Editing a Minibinder Against a RimI-like Acetylase

The target is the ribosomal protein S18 acetylase RimI-like enzyme from Actinomycetes, possibly a single domain of it.

Target sequence: MAGLLAGAIAVAYHPVTVDIDRLVVDPSAHRQGIGRALVQDVVRRAEGRMIEVSTGRDNAPARRLYESLGFRTTRDVEVLAGLWVTRYAHCP

Starting binder sequence: SNKEIRYYLAYLVIDDDGNKVIGPMEQSDEDFPELMKLFFKYLEGEISKKERKKLYKLLKKRKNKTKDPIKRKALQSFMKKLESQ

In silico complex, binder last:
């Protein structure tokens, strides 16, 4: 029977907001719902705090994941010349 | 920027019927932040041999404290994966 530790998420707690700092899923476990499960757990544990996360503007899978969980874009940010991230917020 | 950082870990287990079981590994002890820092290095391909050995040791300690048979299976199987690398 196969099993693994499939992914992890690091979350920074501030007094009124929560920031998803890192989300990494083992490549062998992609498209198995691991990212969704981790983010859903963060939403549940945030207890009404606003949650923020940034992802590459071209990272369609991450963007779809966040949008499917009720995150909305707040802005795009150019972090380096030609390199853009999209910032998302989940508001209760 | 030394805000409170919390870590959440997801396991995946395929049971005897072939069903996928996904769930959280709870944050439960003082060693968890160190385990998670090493685990992130593993996932990102940045873990040294010494760090891999330390990760294995922390996973063994956690497995020995874990009563849930599904979580134990996830830990045991992952530890075997680490041994083979």
């Amino acid at each position: 029977m196969a099993g693994l530790l499939a992914g992890a998420i690091a979350v920074a707690y501030h007094p009124v907001t929560v920031d998803i700092d890192r989300l990494v899923v083992d490549p062998s476990a992609h498209r198995q719902g691991i990212g969704r499960a981790l983010v859903q757990d963060v939403v549940r544990r945030a207890e009404g705090r606003m949650i923020e996360v940034s992802t590459g503007r071209d990272n369609a899978p991450a963007r779809r994941l966040y949008e499917s969980l009720g995150f909305r874009t707040t802005r795009d940010v150019e972090v380096l010349a030609g390199l853009w991230v999209t910032r998302y917020a989940h508001c209760p | 920027s030394n805000k409170e950082i919390r870590y959440y870990l997801a396991y995946l287990v395929i049971d005897d019927d072939g069903n996928k079981v996904i769930g959280p590994m709870e944050q439960s002890d003082e060693d968890f932040p160190e385990l998670m820092k090493l685990f992130f290095k593993y996932l990102e391909g940045e873990i040294s041999k010494k760090e891999r050995k330390k990760l294995y040791k922390l996973l063994k300690k956690r497995k020995n404290k874990t009563k849930d048979p599904i979580k134990r299976k996830a830990l045991q199987s992952f530890m075997k994966k680490l041994e083979s690398q």

All structures and effects on binding described here are computed predictions, not laboratory measurements.

1. The starting binder, the first template, receives phenylalanine in place of Tyr8, methionine in place of Tyr11, glutamine in place of Met25 and arginine in place of Lys73. Only Tyr8 has substantial contacts, lying against the target's Ile9, Val11 and Arg45 and hydrogen-bonding to Ile9 and Tyr13. Predicted affinity decreases sharply. Phe8 retains only contact with Tyr13, so the missing hydroxyl may contribute.

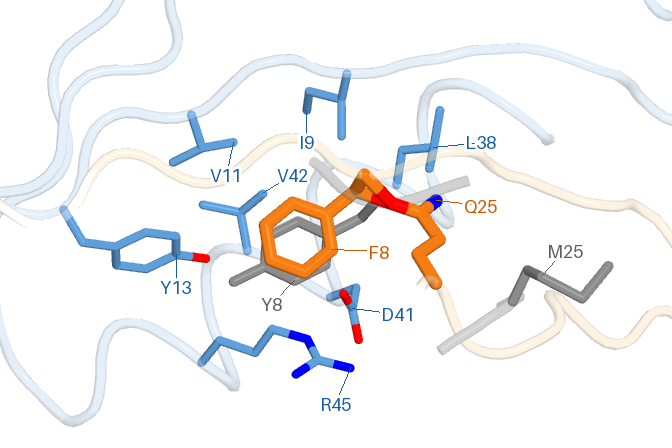
Phenylalanine in place of Tyr8 and glutamine in place of Met25 near the target's Ile9, Val11, Tyr13 and Arg45, with old side chains gray, new ones orange and target residues blue. Each close-up shows one of several predicted models, with close polar atoms joined by dashes; the discussion ignores those that don't recur across predictions.

2. This design has valine in place of Glu4, leucine in place of Arg6, arginine in place of Val13 and methionine in place of Ile14. Val13 is peripheral, while the others pair through their backbones with the target's Tyr13, Val11 and Ala2, respectively. The set is predicted to be very harmful. Val4 and Leu6 stay paired, but Met14 does not, suggesting that this end of the strand loosens.

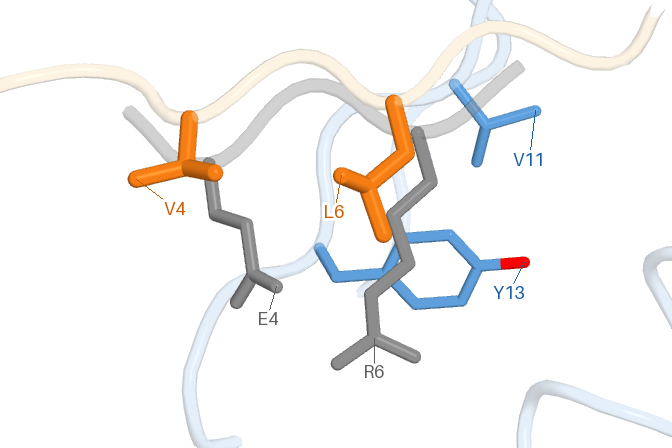
Leucine in place of Arg6 and valine in place of Glu4, with the target's Val11 and Tyr13.

3. The edits are phenylalanine in place of Arg6, which lies against the target's Tyr13, and lysine in place of Phe78, which covers its Leu4 and Leu5. A large decrease in predicted affinity follows. Phe6 preserves the old contacts, while Lys78 trades Leu4 for a salt bridge to the target's Asp26. A charge beside these leucines may be costly.

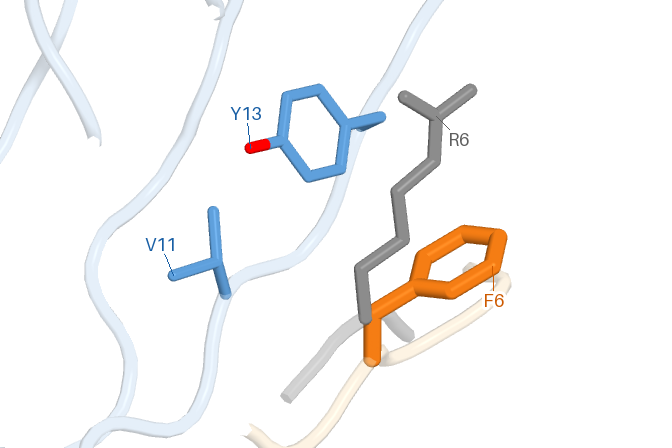
Phenylalanine in place of Arg6, with the target's Val11 and Tyr13.

4. Valine in place of Leu59, which grazes the target's Leu5, accompanies arginine in place of Lys81, which forms a salt bridge with its Asp26. Predicted affinity increases, and this design becomes the template. Val59 makes no lasting contact, whereas Arg81 keeps the bridge and adds a hydrogen bond to the target's Ser28. Arginine's branched tip can serve several partners, a plausible source of the gain.

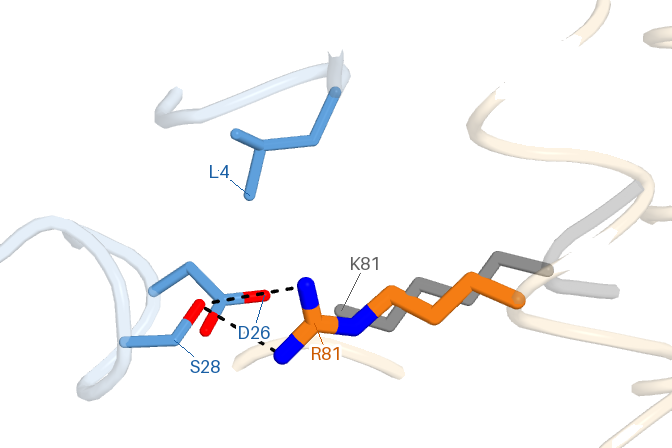
Arginine in place of Lys81, with the target's Leu4, Asp26 and Ser28.

5. The binder takes isoleucine in place of Arg6, tryptophan in place of Tyr7, arginine in place of Leu9 and leucine in place of Phe40. The first three touch the target's Tyr13, Ala10 and Leu5, respectively, and Phe40 spans Ala8, Ile9, Ala10, Arg22 and Val24. Together they are predicted to be severely harmful. The complex cannot be modelled reliably, leaving no contacts to explain the result.

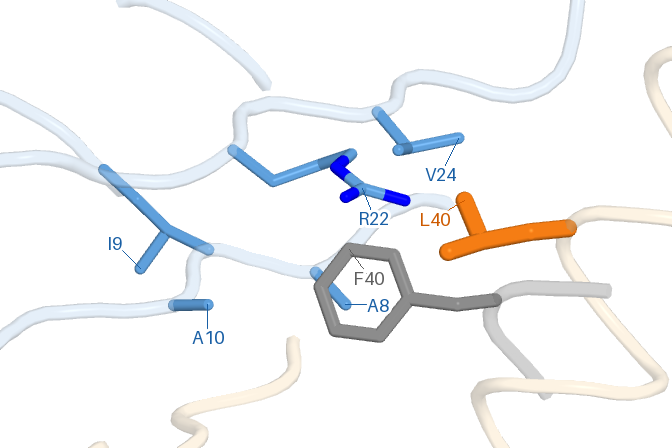
Leucine in place of Phe40, with the target's Ala8, Ile9, Ala10, Arg22 and Val24.

6. Next come lysine in place of Leu12, which rests against the target's Leu4 and Gln32, and glutamine in place of the peripheral Ala74. Predicted affinity decreases greatly. Lys12 hydrogen-bonds to Gln32 and reaches Ile34 but loses side-chain contact with Leu4, and the binder's Ile14 and Lys20 lose hydrogen bonds. A long, charged side chain may unsettle this corner.

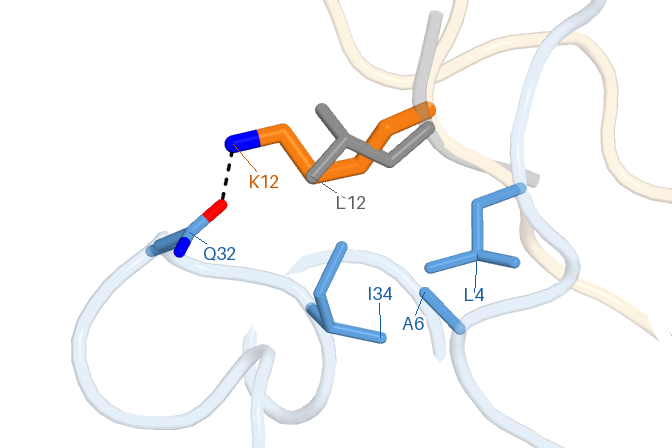
Lysine in place of Leu12, with the target's Leu4, Ala6, Gln32 and Ile34.

7. This design carries methionine in place of Leu12, tyrosine in place of Asp15, lysine in place of Ile22 and methionine in place of Phe78. Leu12 touches the target's Leu4 and Gln32, Asp15 skims Met1, Ile22 meets Ile34, and Phe78 meets Leu5. The combination is predicted to be very harmful. Tyr15 settles against Met1 and Lys22 bonds to the backbone of Gln32, but the binder's Arg81 loses Asp26 and Ser28, which may outweigh those additions.

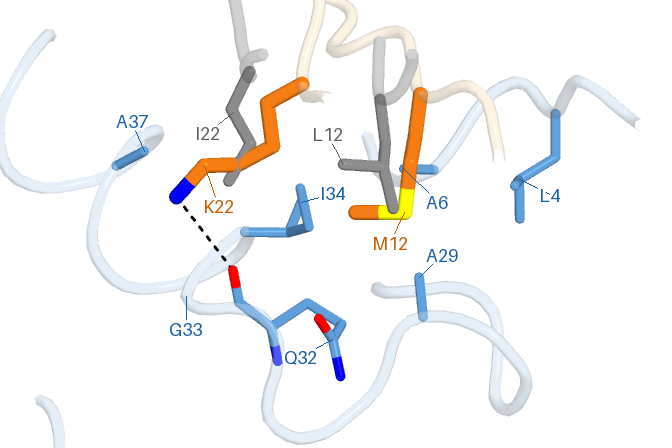
Methionine in place of Leu12 and lysine in place of Ile22, near the target's Leu4, Gln32 and Ile34.

8. Serine in place of Leu9, which contacts the target's Leu5, is paired with leucine in place of Phe40, which covers the patch around its Ala8 and Val24. Predicted affinity decreases. Ser9 exchanges its contact for a hydrogen bond to the backbone of the target's Gly7, and Leu40 reaches only Ala8 and Val24. Both smaller side chains probably bury less nonpolar surface.

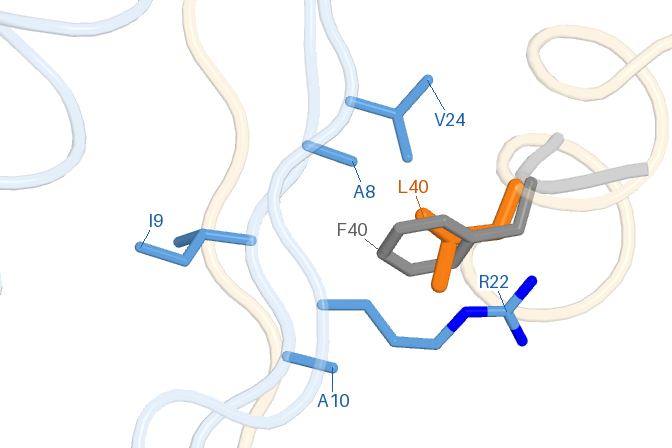
Leucine in place of Phe40, with the target's Ala8, Ile9, Ala10, Arg22 and Val24.

9. The first helix receives glutamate in place of Met36, which touches the target's Ala8, and methionine in place of Phe39, which touches Leu5, Gly7 and Ala8. The pair is predicted to be helpful and enters the template. Glu36 only brushes the target's Ala10 and Met39 keeps only Leu5, but the binder slides, so that its Arg6 pairs with the target's Tyr13 instead of Val11. Less bulk in the helix may permit a better strand alignment.

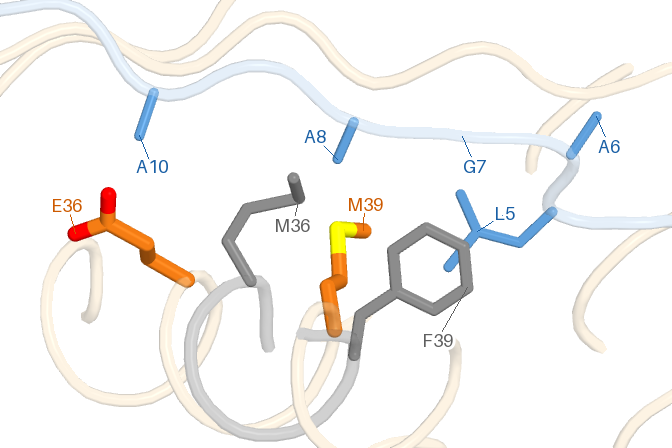
Methionine in place of Phe39 and glutamate in place of Met36, with the target's Leu5, Gly7, Ala8 and Ala10.

10. The edits are serine in place of Val13 and leucine in place of Arg81. In the shifted pose, Val13 contacts the target's Gly3 and Leu5, while Arg81 lies along Gly3 and Leu4 and bonds to the backbone of Ala2. Predicted affinity decreases steeply. Both new residues make only glancing contact, and the binder's Ile14 and Ser77 lose hydrogen bonds to Gly3, suggesting a weaker hold on the target's N-terminal segment.

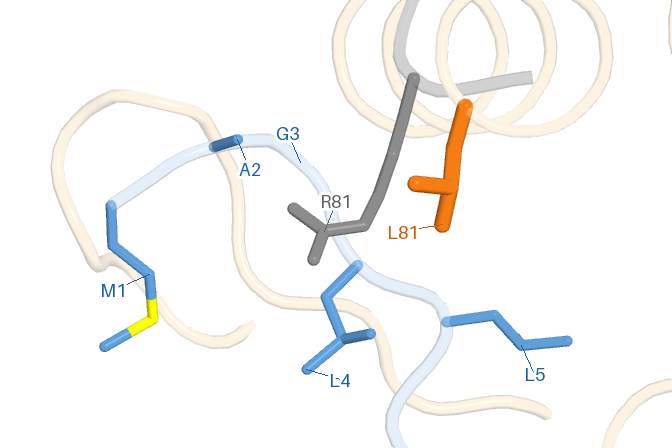
Leucine in place of Arg81, with the target's Met1 through Leu5.

11. Serine in place of Lys20, which bonds to the backbone of the target's Gln32 and touches Ile34, joins glutamine in place of Glu44, which forms a salt bridge with its Arg22. The edits are predicted to be harmless, but are not retained. Ser20 largely withdraws, while Gln44 still hydrogen-bonds to Arg22, so neither charge appears essential.

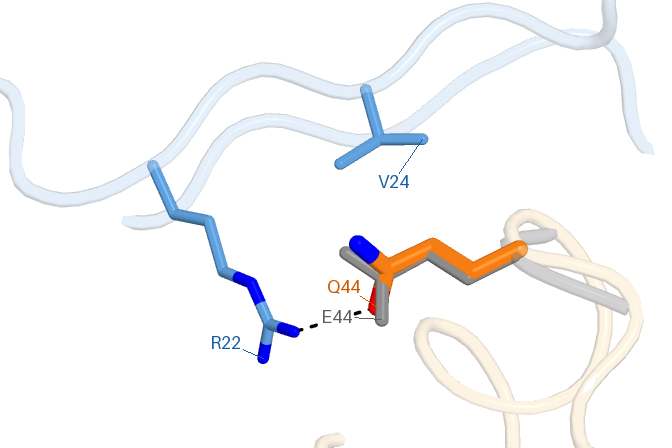
Glutamine in place of Glu44, with the target's Arg22 and Val24.

12. This design has glycine in place of Glu4, arginine in place of Tyr7, isoleucine in place of Pro24 and lysine in place of Tyr42. Tyr7 and Tyr42 contact the target's Ala12 and Leu5, respectively, while Glu4 and Pro24 are marginal. Predicted affinity increases, and all these edits pass into the template. Arg7 keeps Ala12 and adds a salt bridge to the target's Asp21, Ile24 meets its Arg45, and Lys42 keeps Leu5. The added contacts may help, though no edit is isolated.

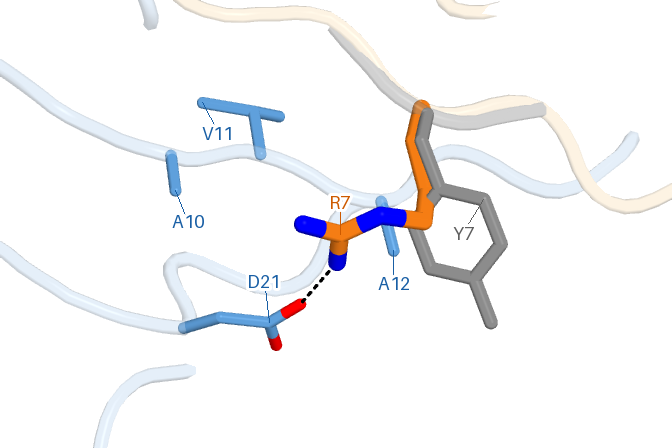
Arginine in place of Tyr7, with the target's Ala10, Val11, Ala12 and Asp21.

13. The first strand takes tryptophan in place of Arg6, which lies against the target's Tyr13, and phenylalanine in place of Leu9, which touches its Ala8 and Ala10. Predicted affinity is essentially unchanged, and the template stands. Trp6 preserves the contact and backbone pairing with Tyr13, and Phe9 keeps only Ala10. The rings seem to add little.

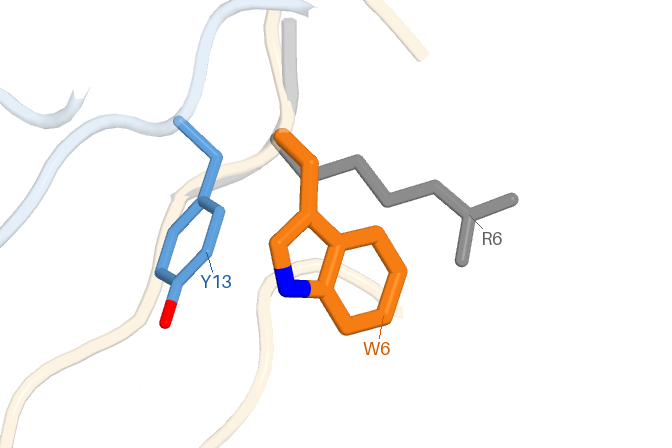
Tryptophan in place of Arg6, with the target's Tyr13.

14. Phenylalanine goes in place of both Lys20, which contacts the target's Gln32 and Ile34, and Glu36, which skims its Ala10. The pair is predicted to be harmless and is not carried forward. Phe20 lies against the target's Ile34 and Ala37, and Phe36 against Ala10. This nonpolar contact may merely offset the lost hydrogen bond to Gln32.

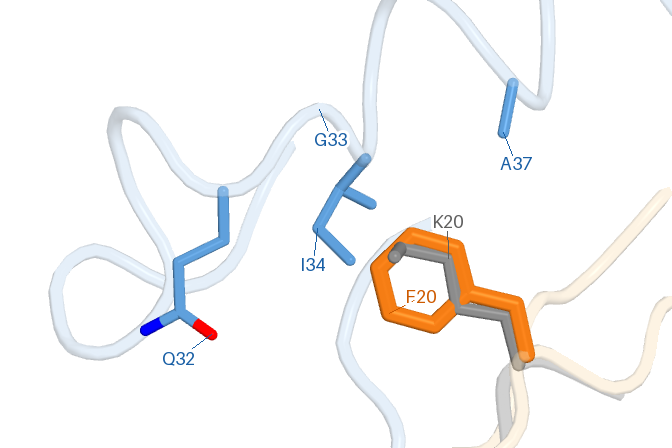
Phenylalanine in place of Lys20, with the target's Gln32, Gly33, Ile34 and Ala37.

15. The edits are valine in place of Leu9, glutamate in place of Asp15, valine in place of Ile24 and lysine in place of Arg81. Asp15 is peripheral, Leu9 touches the target's Ala8 and Ala10, Ile24 its Arg45, and Arg81 its Ala2, Gly3 and Leu4. Predicted affinity holds about level, so the template remains. Both valines give up some contact. Lys81 loses the bond to Ala2 but still lies along Gly3 and Leu4, which may matter more.

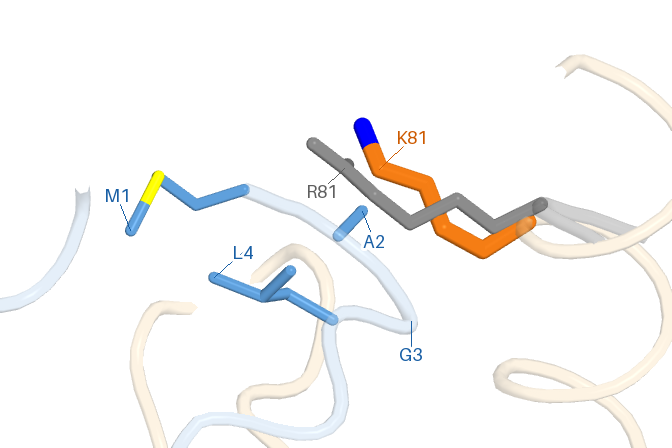
Lysine in place of Arg81, with the target's Met1 through Leu4.

16. This design has asparagine in place of Ile5, leucine in place of Ala10, arginine in place of Tyr11 and phenylalanine in place of Leu43. Ile5 touches the target's His14, Ala10 pairs with Ile9, Tyr11 meets Leu5, and Leu43 nestles among Leu5 through Ala8, Val24 and Asp26. The set is predicted to be strongly harmful. Leu10 and Phe43 add contacts, but Asn5 and Arg11 loosen theirs, and the binder's Tyr8 loses contact with the target's Val11 and Arg45. Added bulk may displace the strand.

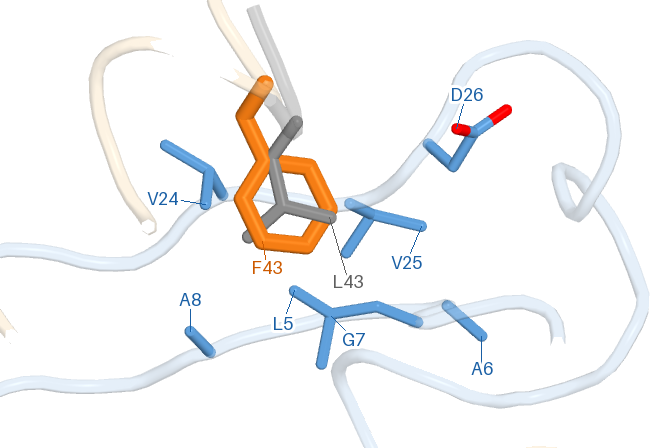
Phenylalanine in place of Leu43, with the target's Leu5 through Ala8 and Val24 through Asp26.

17. Glutamine goes in place of both Arg7, which contacts the target's Ala12 and Asp21, and Phe78, which touches its Leu5. The edits are predicted to be harmless and are not adopted. Gln7 keeps Ala12 without the salt bridge, and Gln78 only brushes the target. Neither that bridge nor the ring therefore seems essential in this pose.

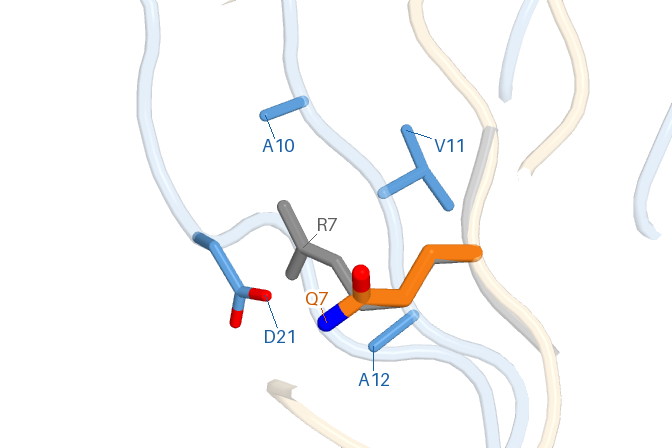
Glutamine in place of Arg7, with the target's Ala10, Val11, Ala12 and Asp21.

The best overall is design 12, which includes the edits of designs 4 and 9. Its interface is confidently modelled, and its predicted affinity is far above that of the starting binder.

Final binder sequence: SNKGIRRYLAYLVIDDDGNKVIGIMEQSDEDFPELEKLMFKKLEGEISKKERKKLYKLVKKRKNKTKDPIKRKALQSFMKRLESQ

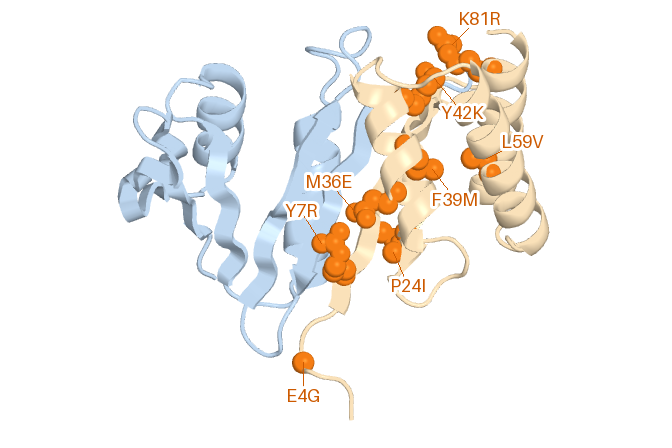
The final complex, with the target pale blue, the binder pale orange and side chains that differ from the start as orange spheres.

The predictions favor a binder strand, residues 6 to 14, whose backbone pairs with the target from Tyr13 back to Gly3. Along it they favor Tyr8 against the target's Val11, Tyr13 and Arg45, a small residue at 10, and largely nonpolar side chains at 11 to 14, with Leu12 against the target's Ile34 and Leu38. From the binder's helices, they favor methionine at 39, Phe40 and Leu43 over the target's Ala8 and Val24, a hydrogen-bonding residue at 44 facing its Arg22, and a long basic side chain at 81 along its Gly3 and Leu4.

Binder positions 6, 7, 20, 36 and 78 appear tolerant in the final pose. The predictions argue against shrinking Phe40, crowding positions 10 and 43, putting charged or small polar residues at 11 to 13, or placing leucine at 81, although each of these was tried only alongside other edits.